# Designing a Minibinder Against a SAV-6107-like HEPN Domain Protein

The target is a SAV-6107-like HEPN domain-containing protein from Corynebacterium.

Target sequence: MGQVISATARRTQRQGGQPSKRQRFLTQAALLLADARADAGNGRMDQALEKAYQAGLRTAGACVAASATVSKRRRLPSSAWDRLVLVGAEEKEWAEKFRAYSRTRSRLASGIDREVADQVVFDLMDLAARFLEMAETGTHDFDGLGDQAA

Starting binder, a minibinder of 67 residues: MTMEERRELVRRVVKELAGDNREVTAAAEAGGDRHLKASPGFPPDTIITMATFLVGKAKEEQRRRAQ

The predicted pose of the binder on its target:
């Protein structure tokens, strides 16, 4: 930081404008994860899994939006996970972990599977929470040091 | 967070929701132990959600057996 102000104070200075695309995605991810927890706590495990997966997709969108390299590309893959892979090696690992759930999600959404194991839902919610935390602190901290780009 | 701290969080949630219902408490805590063994790194919000679910499931099973 070139200034003494915190990352929180920097956000306050920008409060008069529109939230960034990154911040909108992170807010959506947090709301989806909270909703997933409510669904799981009430036994709605298929809904909880879907919302936890969607929280992952929104978090991936935030990471892509914050990437100077990827956000400027004229053409991007249609898959959110393929876009996330382009951000970096750590993001590739996150994409791979979430892709392990894609078949389960698809089968539940189509009605092929009528139930999902409780452990699968809890593991996906944990994964989504960890990914959201990483995107909020790691990428945000670098954006808070935006003076390096100037 | 240690595993014992995670188990204690399960016990607290179960006590809050199940009260003195010993059958529900036993089932929910056993379920919590199984899930924490499988995924020992669960953060507090996931543990609270899991324990809440387990109490609800145990109560439903208790009601079903009573029919």

Everything here is computed, not measured: the structures are modelled, and each effect on binding is judged from how a structure prediction model rates the interface.

## The loop and helix 2

Thinking about asparagine in place of Phe42, in the loop before helix 3 of the starting design. Worth it?

Prediction: Probably not; binding is predicted to fall sharply. The binder's Phe42 lies against the target's Phe122, Asp123 and Asp126. With Asn42 the model finds no dependable placement, so there are no new contacts to compare. A likely reason is that asparagine is smaller and polar, a poor substitute for an aromatic ring beside Phe122. The starting design remains the running best.

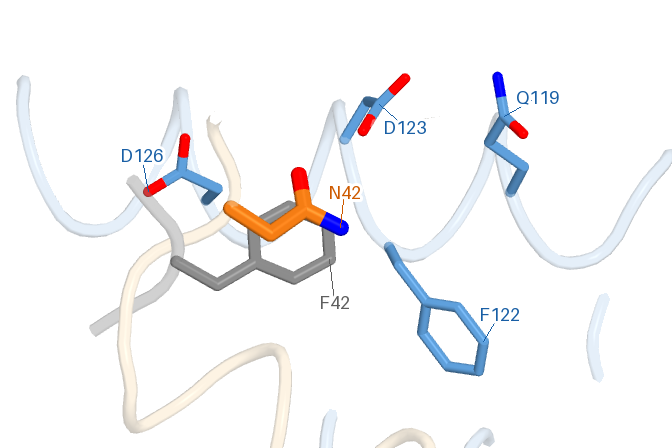
Asparagine in place of Phe42, with the old side chain in gray, the new one in orange and the target's Gln119, Phe122, Asp123 and Asp126 in blue. These views use one predicted model apiece and draw its polar contacts as dashes; the description keeps to bonds found in a majority of the models.

Does tyrosine in place of His35, on helix 2, strengthen or weaken the complex with the target?

Prediction: It weakens it, by a large margin. The binder's His35 touches the target's Asp118, Gln119 and Phe122 and hydrogen-bonds to Gln119. The tyrosine design has no trustworthy pose, so the fate of those contacts is unknown. Tyrosine is bulkier, and may not fit the space histidine fills. The change is dropped.

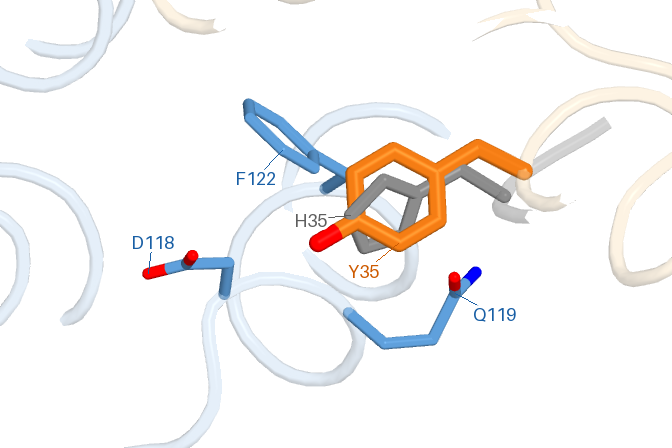
Tyrosine in place of His35, shown with the target's Asp118, Gln119 and Phe122.

## Helix 3 and the loop before it

Predict the direction in which valine in place of Thr49, on helix 3, shifts affinity for the target.

Prediction: Upward; affinity likely rises. Thr49 rests on the target's Arg37, Ala40 and Met125, and Val49 keeps all three. Elsewhere, the binder's Pro43 loses its packing against Asp126. Valine is close to threonine in size but nonpolar, which probably suits Ala40 and Met125 better. This design becomes the running best.

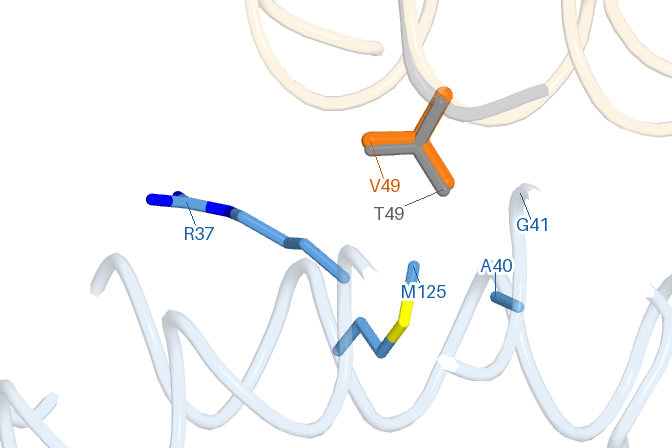
Valine in place of Thr49, shown with the target's Arg37, Ala40, Gly41 and Met125.

Three changes come together: leucine in place of Pro43, in the loop, with valine in place of Ala51 and tyrosine in place of Phe53, both on helix 3. For binding to the target, is this design an upgrade or a downgrade?

Prediction: An upgrade, and a large one. Pro43 only grazes the target's Asp126; Leu43 makes a backbone hydrogen bond to it and packs against Ala129 and Arg130. Tyr53 keeps Phe53's contacts with Gly43, Met45, Asp118 and Phe122, and adds a hydrogen bond to Asp118. Position 51 has no steady target contact before or after. The binder's unchanged Thr46 now packs on Phe122 and Asp126 and hydrogen-bonds to Asp126, while His35 loses its packing on Asp118. Leucine's larger nonpolar surface and tyrosine's added hydroxyl may both help, but the credit cannot be divided. All three changes are carried forward in the new running best.

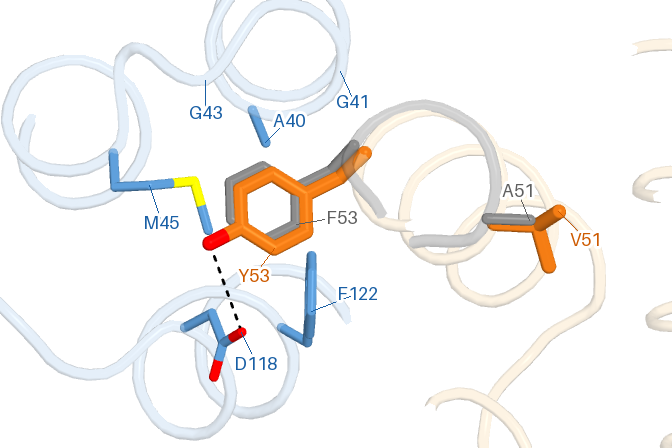
Tyrosine in place of Phe53 and valine in place of Ala51, shown with the target's Ala40, Gly41, Gly43, Met45, Asp118 and Phe122.

## The loop against the target's acidic helix

In terms of binding, is the design with methionine in place of Phe42 an improvement or a regression over the running best?

Prediction: Neither; it is expected to perform on par. Met42 makes only light contact with the target's Gln119, Phe122 and Asp126, and the binder's Ser39 loses its hydrogen bonds to Gln119 and Asp123. Small gains appear elsewhere, with Ala38 reaching Gln119 and Tyr53 reaching Gly41. Methionine is also large and nonpolar, which may be why the swap is tolerated. The running best is unchanged.

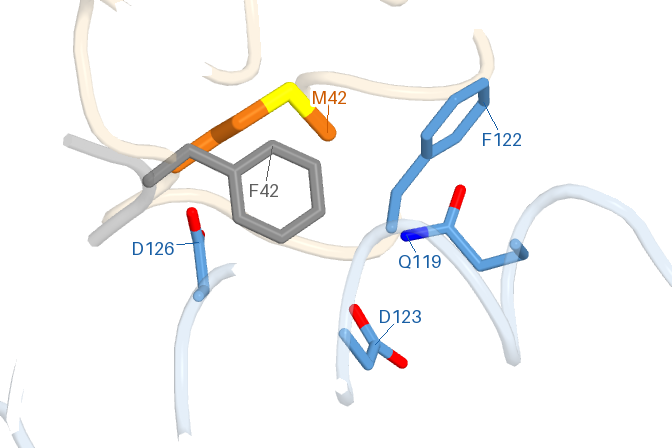
Methionine in place of Phe42, shown with the target's Gln119, Phe122, Asp123 and Asp126.

Should I expect serine in place of Leu43, leucine in place of Asp45 and methionine in place of Tyr53 to boost binding together?

Prediction: No, expect a steep decline. Ser43 keeps the backbone hydrogen bond to the target's Asp126 and adds one from its side chain, but gives up Ala129 and Arg130. Leu45 still packs on Arg37 without the salt bridge Asp45 makes there. Met53 gains Ala40 and Gly41 but loses Gly43 and the hydrogen bond to Asp118. Leucine has no charge to offer Arg37, a plausible part of the loss, though the three changes cannot be separated. None is kept.

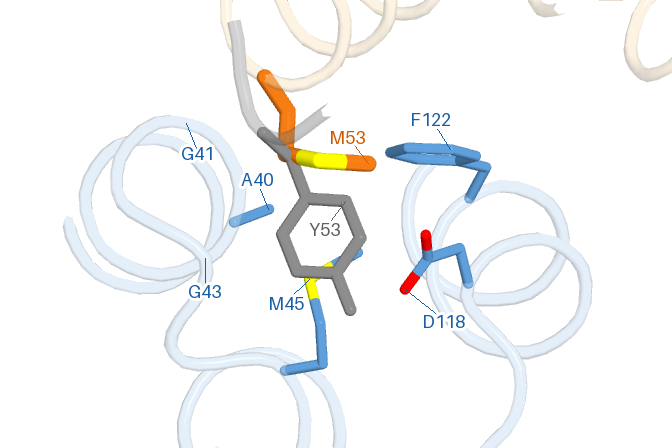
Methionine in place of Tyr53, shown with the target's Ala40, Gly41, Gly43, Met45, Asp118 and Phe122.

Thinking about serine in place of the binder's Gly41, lysine in place of Thr46 and tryptophan in place of Tyr53. Worth it?

Prediction: Probably not; binding is predicted to drop heavily. Gly41, in the loop, only brushes the target's Asp126. On helix 3, Thr46 packs on Phe122 and Asp126 and hydrogen-bonds to Asp126, while Tyr53 holds Gly43, Met45, Asp118 and Phe122. The new design yields no reliable pose. Tryptophan is bulkier than tyrosine and may crowd its site, but no one change can be blamed. The running best stands.

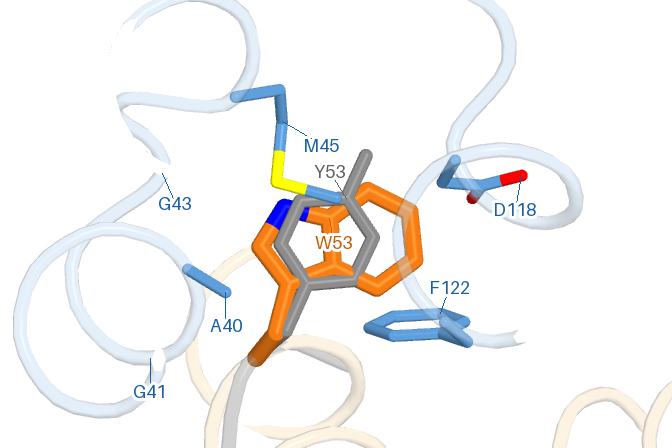
Tryptophan in place of Tyr53, laid onto the earlier design's pose, with the target's Ala40, Gly41, Gly43, Met45, Asp118 and Phe122.

Does lysine in place of Leu43 strengthen or weaken the complex with the target?

Prediction: It does neither, to any clear degree. Lys43 retains the backbone hydrogen bond to the target's Asp126 and the packing on Ala129 and Arg130, and gains a salt bridge with Glu133. That attraction may be offset by placing a positive charge near Arg130. Leu43 stays.

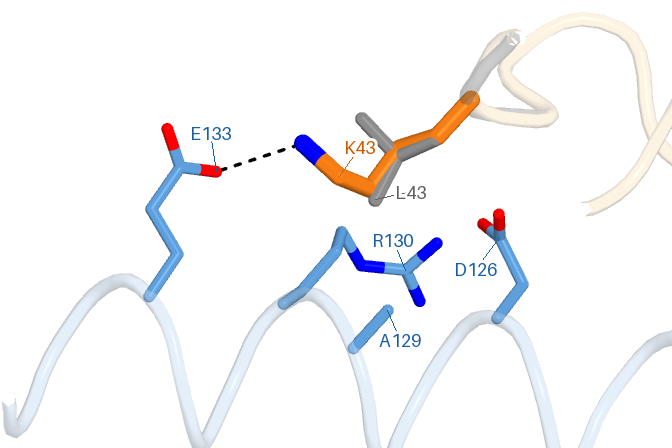
Lysine in place of Leu43, shown with the target's Asp126, Ala129, Arg130 and Glu133.

## Helix 3 beside Arg37

Predict the direction in which proline in place of Leu43, threonine in place of Val49 and isoleucine in place of Lys59 shift affinity together.

Prediction: Downward; affinity likely drops a long way. Pro43 is back to grazing the target's Asp126, and Thr49 keeps Arg37 and Ala40 but loses Met125. Position 59, on helix 3, has no steady target contact either way. The binder's Thr46 also loses Phe122 and its hydrogen bond to Asp126. Two of these changes restore starting residues, and the lost nonpolar contact probably matters, but the shares are unknown. The running best holds.

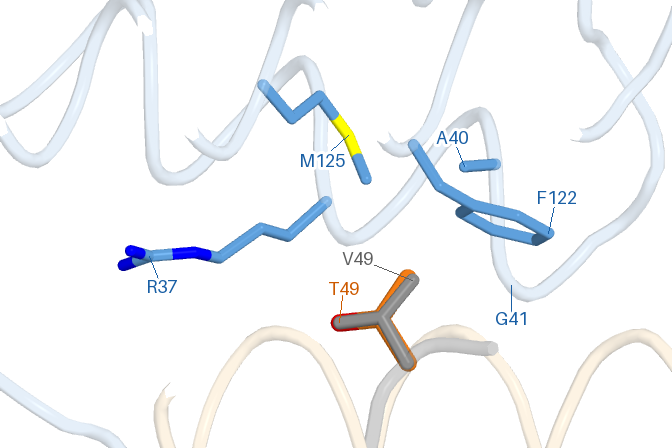
Threonine in place of Val49, shown with the target's Arg37, Ala40, Gly41, Phe122 and Met125.

For binding to the target, is the design with glutamate in place of Phe42, asparagine in place of Asp45 and lysine in place of Val49 an upgrade or a downgrade?

Prediction: A downgrade, and a severe one. In the running best, Phe42 covers the target's Phe122, Asp123 and Asp126, Asp45 pairs with Arg37, and Val49 packs on Arg37, Ala40 and Met125. The variant's pose is too uncertain to read. Charge is a likely culprit: Glu42 would sit near aspartates and Lys49 near an arginine. All three changes are discarded.

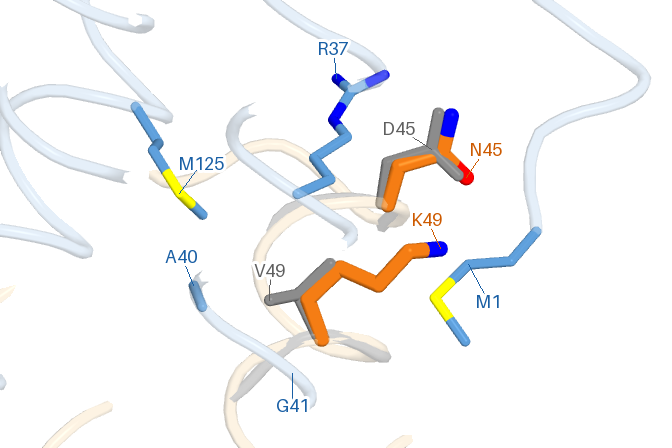
Lysine in place of Val49 and asparagine in place of Asp45, laid onto the earlier design's pose, with the target's Met1, Arg37, Ala40, Gly41 and Met125.

## Around Arg130 and Phe122

In terms of binding, is the design with glutamate in place of Leu43 an improvement or a regression over the running best?

Prediction: Neither; a level result is expected. Glu43 keeps the backbone hydrogen bond to the target's Asp126 and the packing on Arg130, and adds a salt bridge with Arg130. It loses Ala129 and comes close to Glu133, which has the same charge. Attraction and repulsion may roughly cancel. Leu43 is retained.

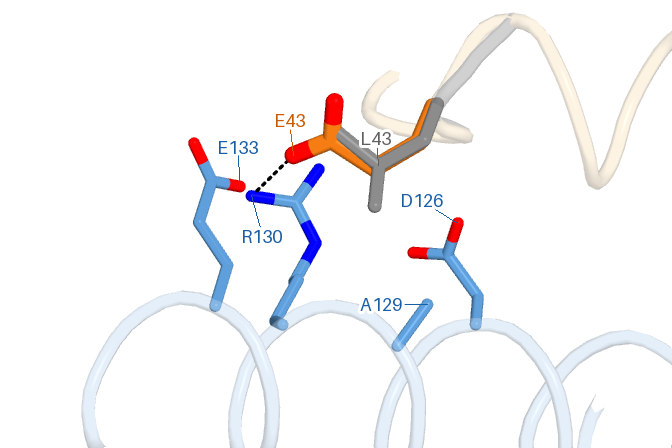
Glutamate in place of Leu43, shown with the target's Asp126, Ala129, Arg130 and Glu133.

Should I expect tryptophan in place of Phe42, isoleucine in place of Met50 and histidine in place of Tyr53 to boost binding?

Prediction: No, expect a large decline. Trp42 keeps Phe42's contacts, adds the target's Gln119 and hydrogen-bonds to Asp123. Ile50, on helix 3, still packs on Phe122 as Met50 does. His53 keeps Met45, Phe122 and the hydrogen bond to Asp118, but loses Gly43. Histidine's smaller side chain may fill the site less well, though the group hides each change's effect. The running best remains.

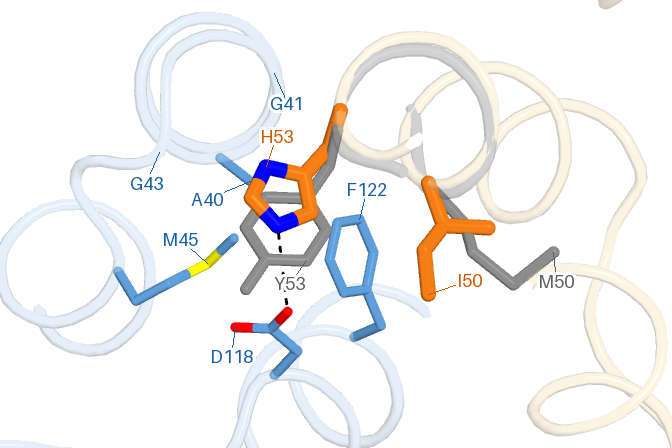
Histidine in place of Tyr53 and isoleucine in place of Met50, shown with the target's Ala40, Gly41, Gly43, Met45, Asp118 and Phe122.

Thinking about histidine in place of the binder's Gly41, lysine in place of Phe42 and asparagine in place of Thr46. Worth it?

Prediction: Probably not; a large loss of binding is predicted. His41 makes a backbone hydrogen bond to the target's Arg130 and touches Gly144. Lys42 forms a salt bridge with Asp126 but leaves Phe122 and Asp123. Asn46 hydrogen-bonds to Arg37, Asp126 and the backbone of Met125, yet no longer packs on Phe122. Leu43 loses its backbone bond to Asp126. The new polar contacts may not repay the nonpolar cover lost from Phe122. Nothing is carried forward.

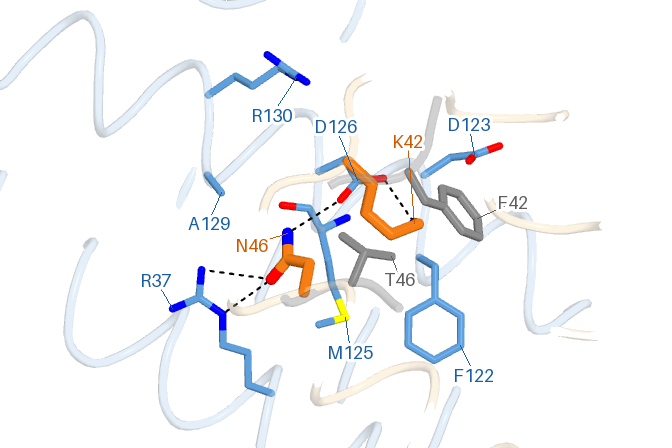
Lysine in place of Phe42 and asparagine in place of Thr46, shown with the target's Arg37, Phe122, Asp123, Met125, Asp126, Ala129 and Arg130.

Do threonine in place of Phe42, isoleucine in place of Thr46 and threonine in place of Val49 together strengthen or weaken the complex?

Prediction: They weaken it, clearly. Thr42 merely skims the target's Asp126 and Arg130. Ile46 packs on Arg37, Phe122, Met125 and Asp126 but gives up Thr46's hydrogen bond to Asp126, and Thr49 loses Met125. Threonine is much smaller than phenylalanine, so lost cover at position 42 is a reasonable suspect, not a proven one. The running best survives.

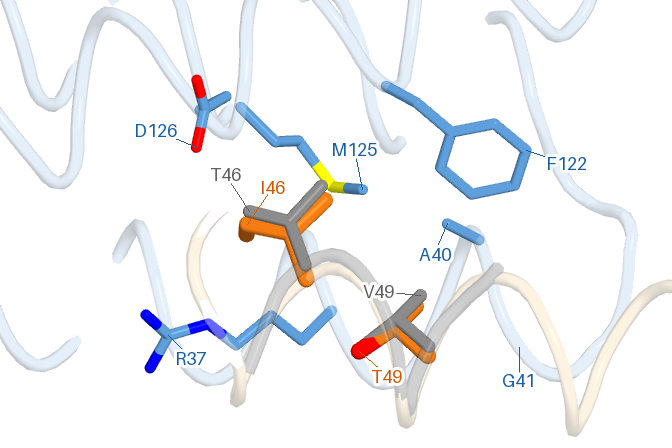
Threonine in place of Val49 and isoleucine in place of Thr46, shown with the target's Arg37, Ala40, Gly41, Phe122, Met125 and Asp126.

## Helix 3 beside Asp118

Predict the direction in which phenylalanine in place of Met50, alanine in place of Thr52 and aspartate in place of Tyr53 shift affinity.

Prediction: Downward; affinity likely falls far. Met50 packs on the target's Phe122, Thr52 on Gly41, and Tyr53 on four residues including Asp118, its hydrogen-bond partner. No credible pose emerges for the variant. Asp53 would bring a negative charge towards Asp118, a probable but unisolated problem. The changes are rejected.

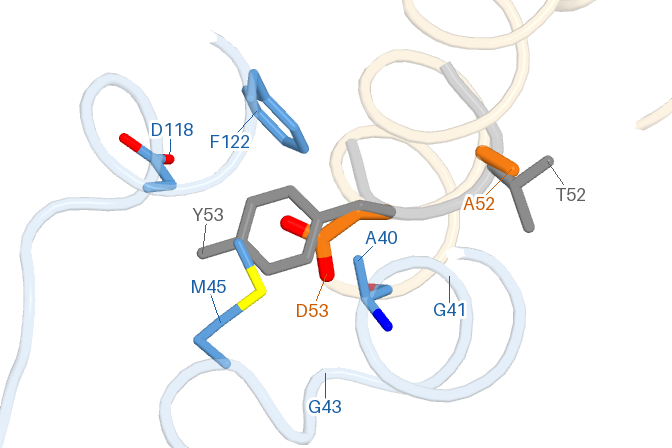
Aspartate in place of Tyr53 and alanine in place of Thr52, laid onto the earlier design's pose, with the target's Ala40, Gly41, Gly43, Met45, Asp118 and Phe122.

For binding to the target, is the design with aspartate in place of Ser39, aspartate in place of Leu43 and glutamate in place of Tyr53 an upgrade or a downgrade?

Prediction: A downgrade, by a wide margin. Ser39, in the loop, hydrogen-bonds to the target's Gln119 and Asp123; Leu43 and Tyr53 bond to Asp126 and Asp118. The variant cannot be placed with confidence. Three added acids facing these aspartates probably repel them, although glutamate alone at position 43 is tolerated. The running best is kept.

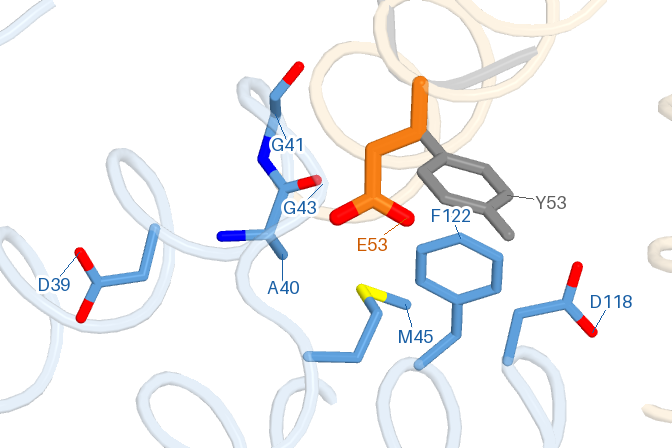
Glutamate in place of Tyr53, laid onto the earlier design's pose, with the target's Asp39, Ala40, Gly41, Gly43, Met45, Asp118 and Phe122.

## The loop and helix 2 again

In terms of binding, is the design with tryptophan in place of Phe42, alone, an improvement or a regression over the running best?

Prediction: Neither; the two are expected to bind about equally. Trp42 packs on the target's Gln119, Phe122 and Asp126 and hydrogen-bonds to Asp123. Meanwhile the binder's Tyr53 gains Gly41 but loses its hydrogen bond to Asp118. Another large aromatic side chain seems to serve here as well as the first. Phe42 stays.

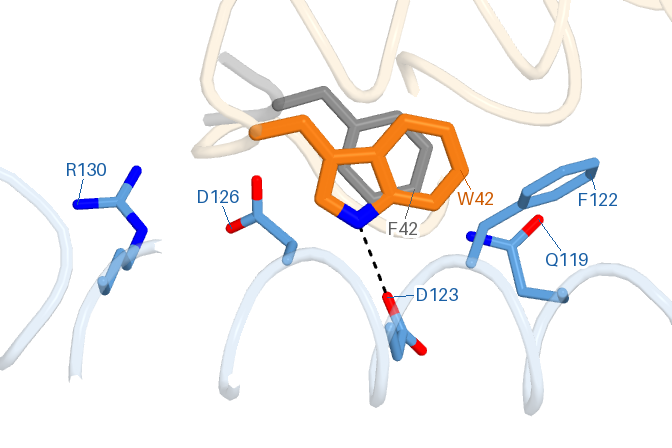
Tryptophan in place of Phe42, shown with the target's Gln119, Phe122, Asp123, Asp126 and Arg130.

Should I expect asparagine in place of Ser39, glutamine in place of the binder's Gly41 and valine in place of Leu43 to boost binding?

Prediction: No, expect a steep decline. Asn39 makes only slight contact with the target's Gln119 and Asp123, without Ser39's hydrogen bonds. Gln41 grazes Asp126, as Gly41 does. Val43 keeps the backbone bond to Asp126 and the packing on Arg130 but loses Ala129, and Tyr53 loses its bond to Asp118. The contacts do not explain so large a drop: the Ser39 and Tyr53 bonds are each lost in designs that hold level. The running best is unchanged.

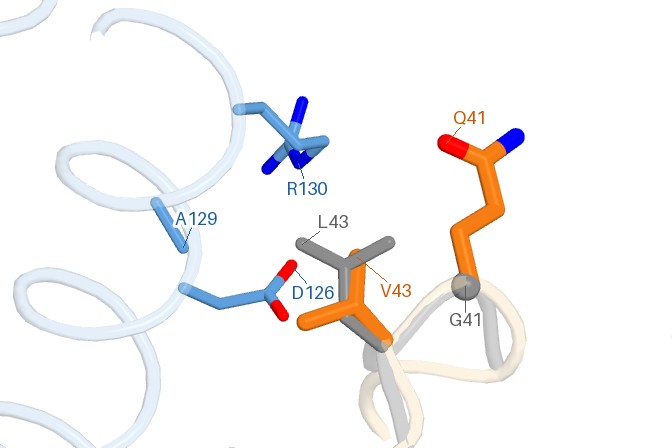
Valine in place of Leu43 and glutamine in place of Gly41, shown with the target's Asp126, Ala129 and Arg130.

Thinking about glycine in place of Ala38, at the end of helix 2. Worth it?

Prediction: Not for binding; no real change is expected. Ala38 makes only marginal contact with the target's Gln119, and so does Gly38. The side chain removed is a small one, which fits the flat result. Ala38 is kept.

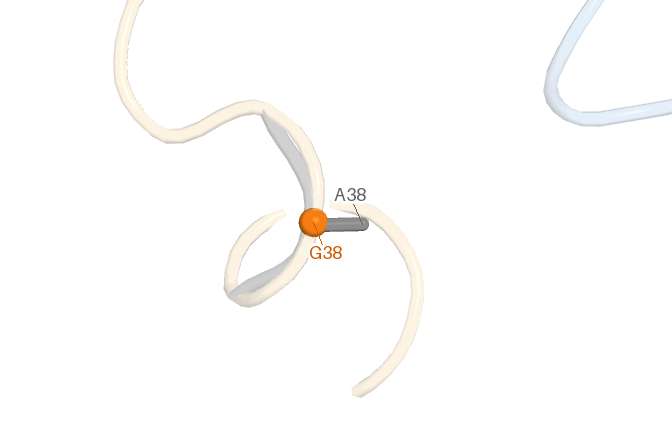
Glycine in place of Ala38, with the old binder laid onto the new pose and no target residue close enough to be drawn.

## The final design

The overall best is the starting design with Leu43, Val49, Val51 and Tyr53, predicted to bind far better than the start.

Final binder: MTMEERRELVRRVVKELAGDNREVTAAAEAGGDRHLKASPGFLPDTIIVMVTYLVGKAKEEQRRRAQ

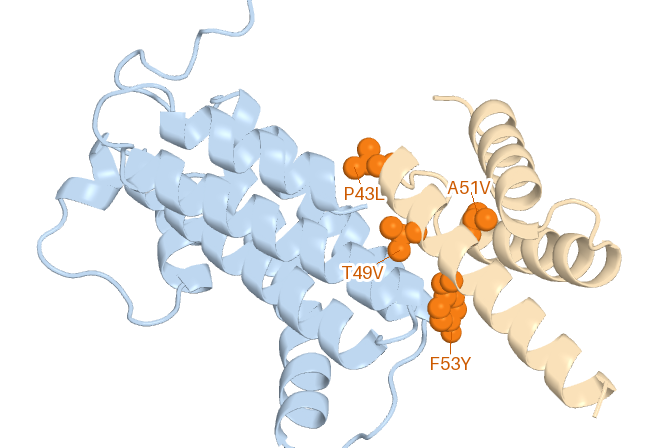
The whole final complex, with the target in pale blue, the binder in pale orange and the side chains that differ from the start as orange spheres.

## What this target wants from a binder

The predictions favor a large, nonpolar side chain at position 42, against the target's Phe122. Phenylalanine, methionine and tryptophan come out level when swapped alone, while asparagine alone is far worse. Glutamate, lysine and threonine there appear only in losing groups.

Position 49 favors valine over threonine, the one gain traced to a single change. Position 35 favors histidine over tyrosine. Position 43 is forgiving: leucine, lysine and glutamate perform alike, and the backbone bond to Asp126 is no guarantee, since serine and valine keep it in failing groups.

Tyrosine at 53 arrives with the largest gain, and every group replacing it does far worse, but it is never tested alone. Asp45, opposite the target's Arg37, and Thr46, beside Phe122 and Asp126, also look worth keeping, on similarly mixed evidence. Ser39, Met50 and Thr52 are likewise unresolved.

The safest course is to avoid small or polar residues at 42, and to be wary of new acids near Asp118, Asp123 and Asp126 or a lysine beside Arg37. Those charge warnings rest on grouped changes, and glutamate at 43 shows that the first has exceptions.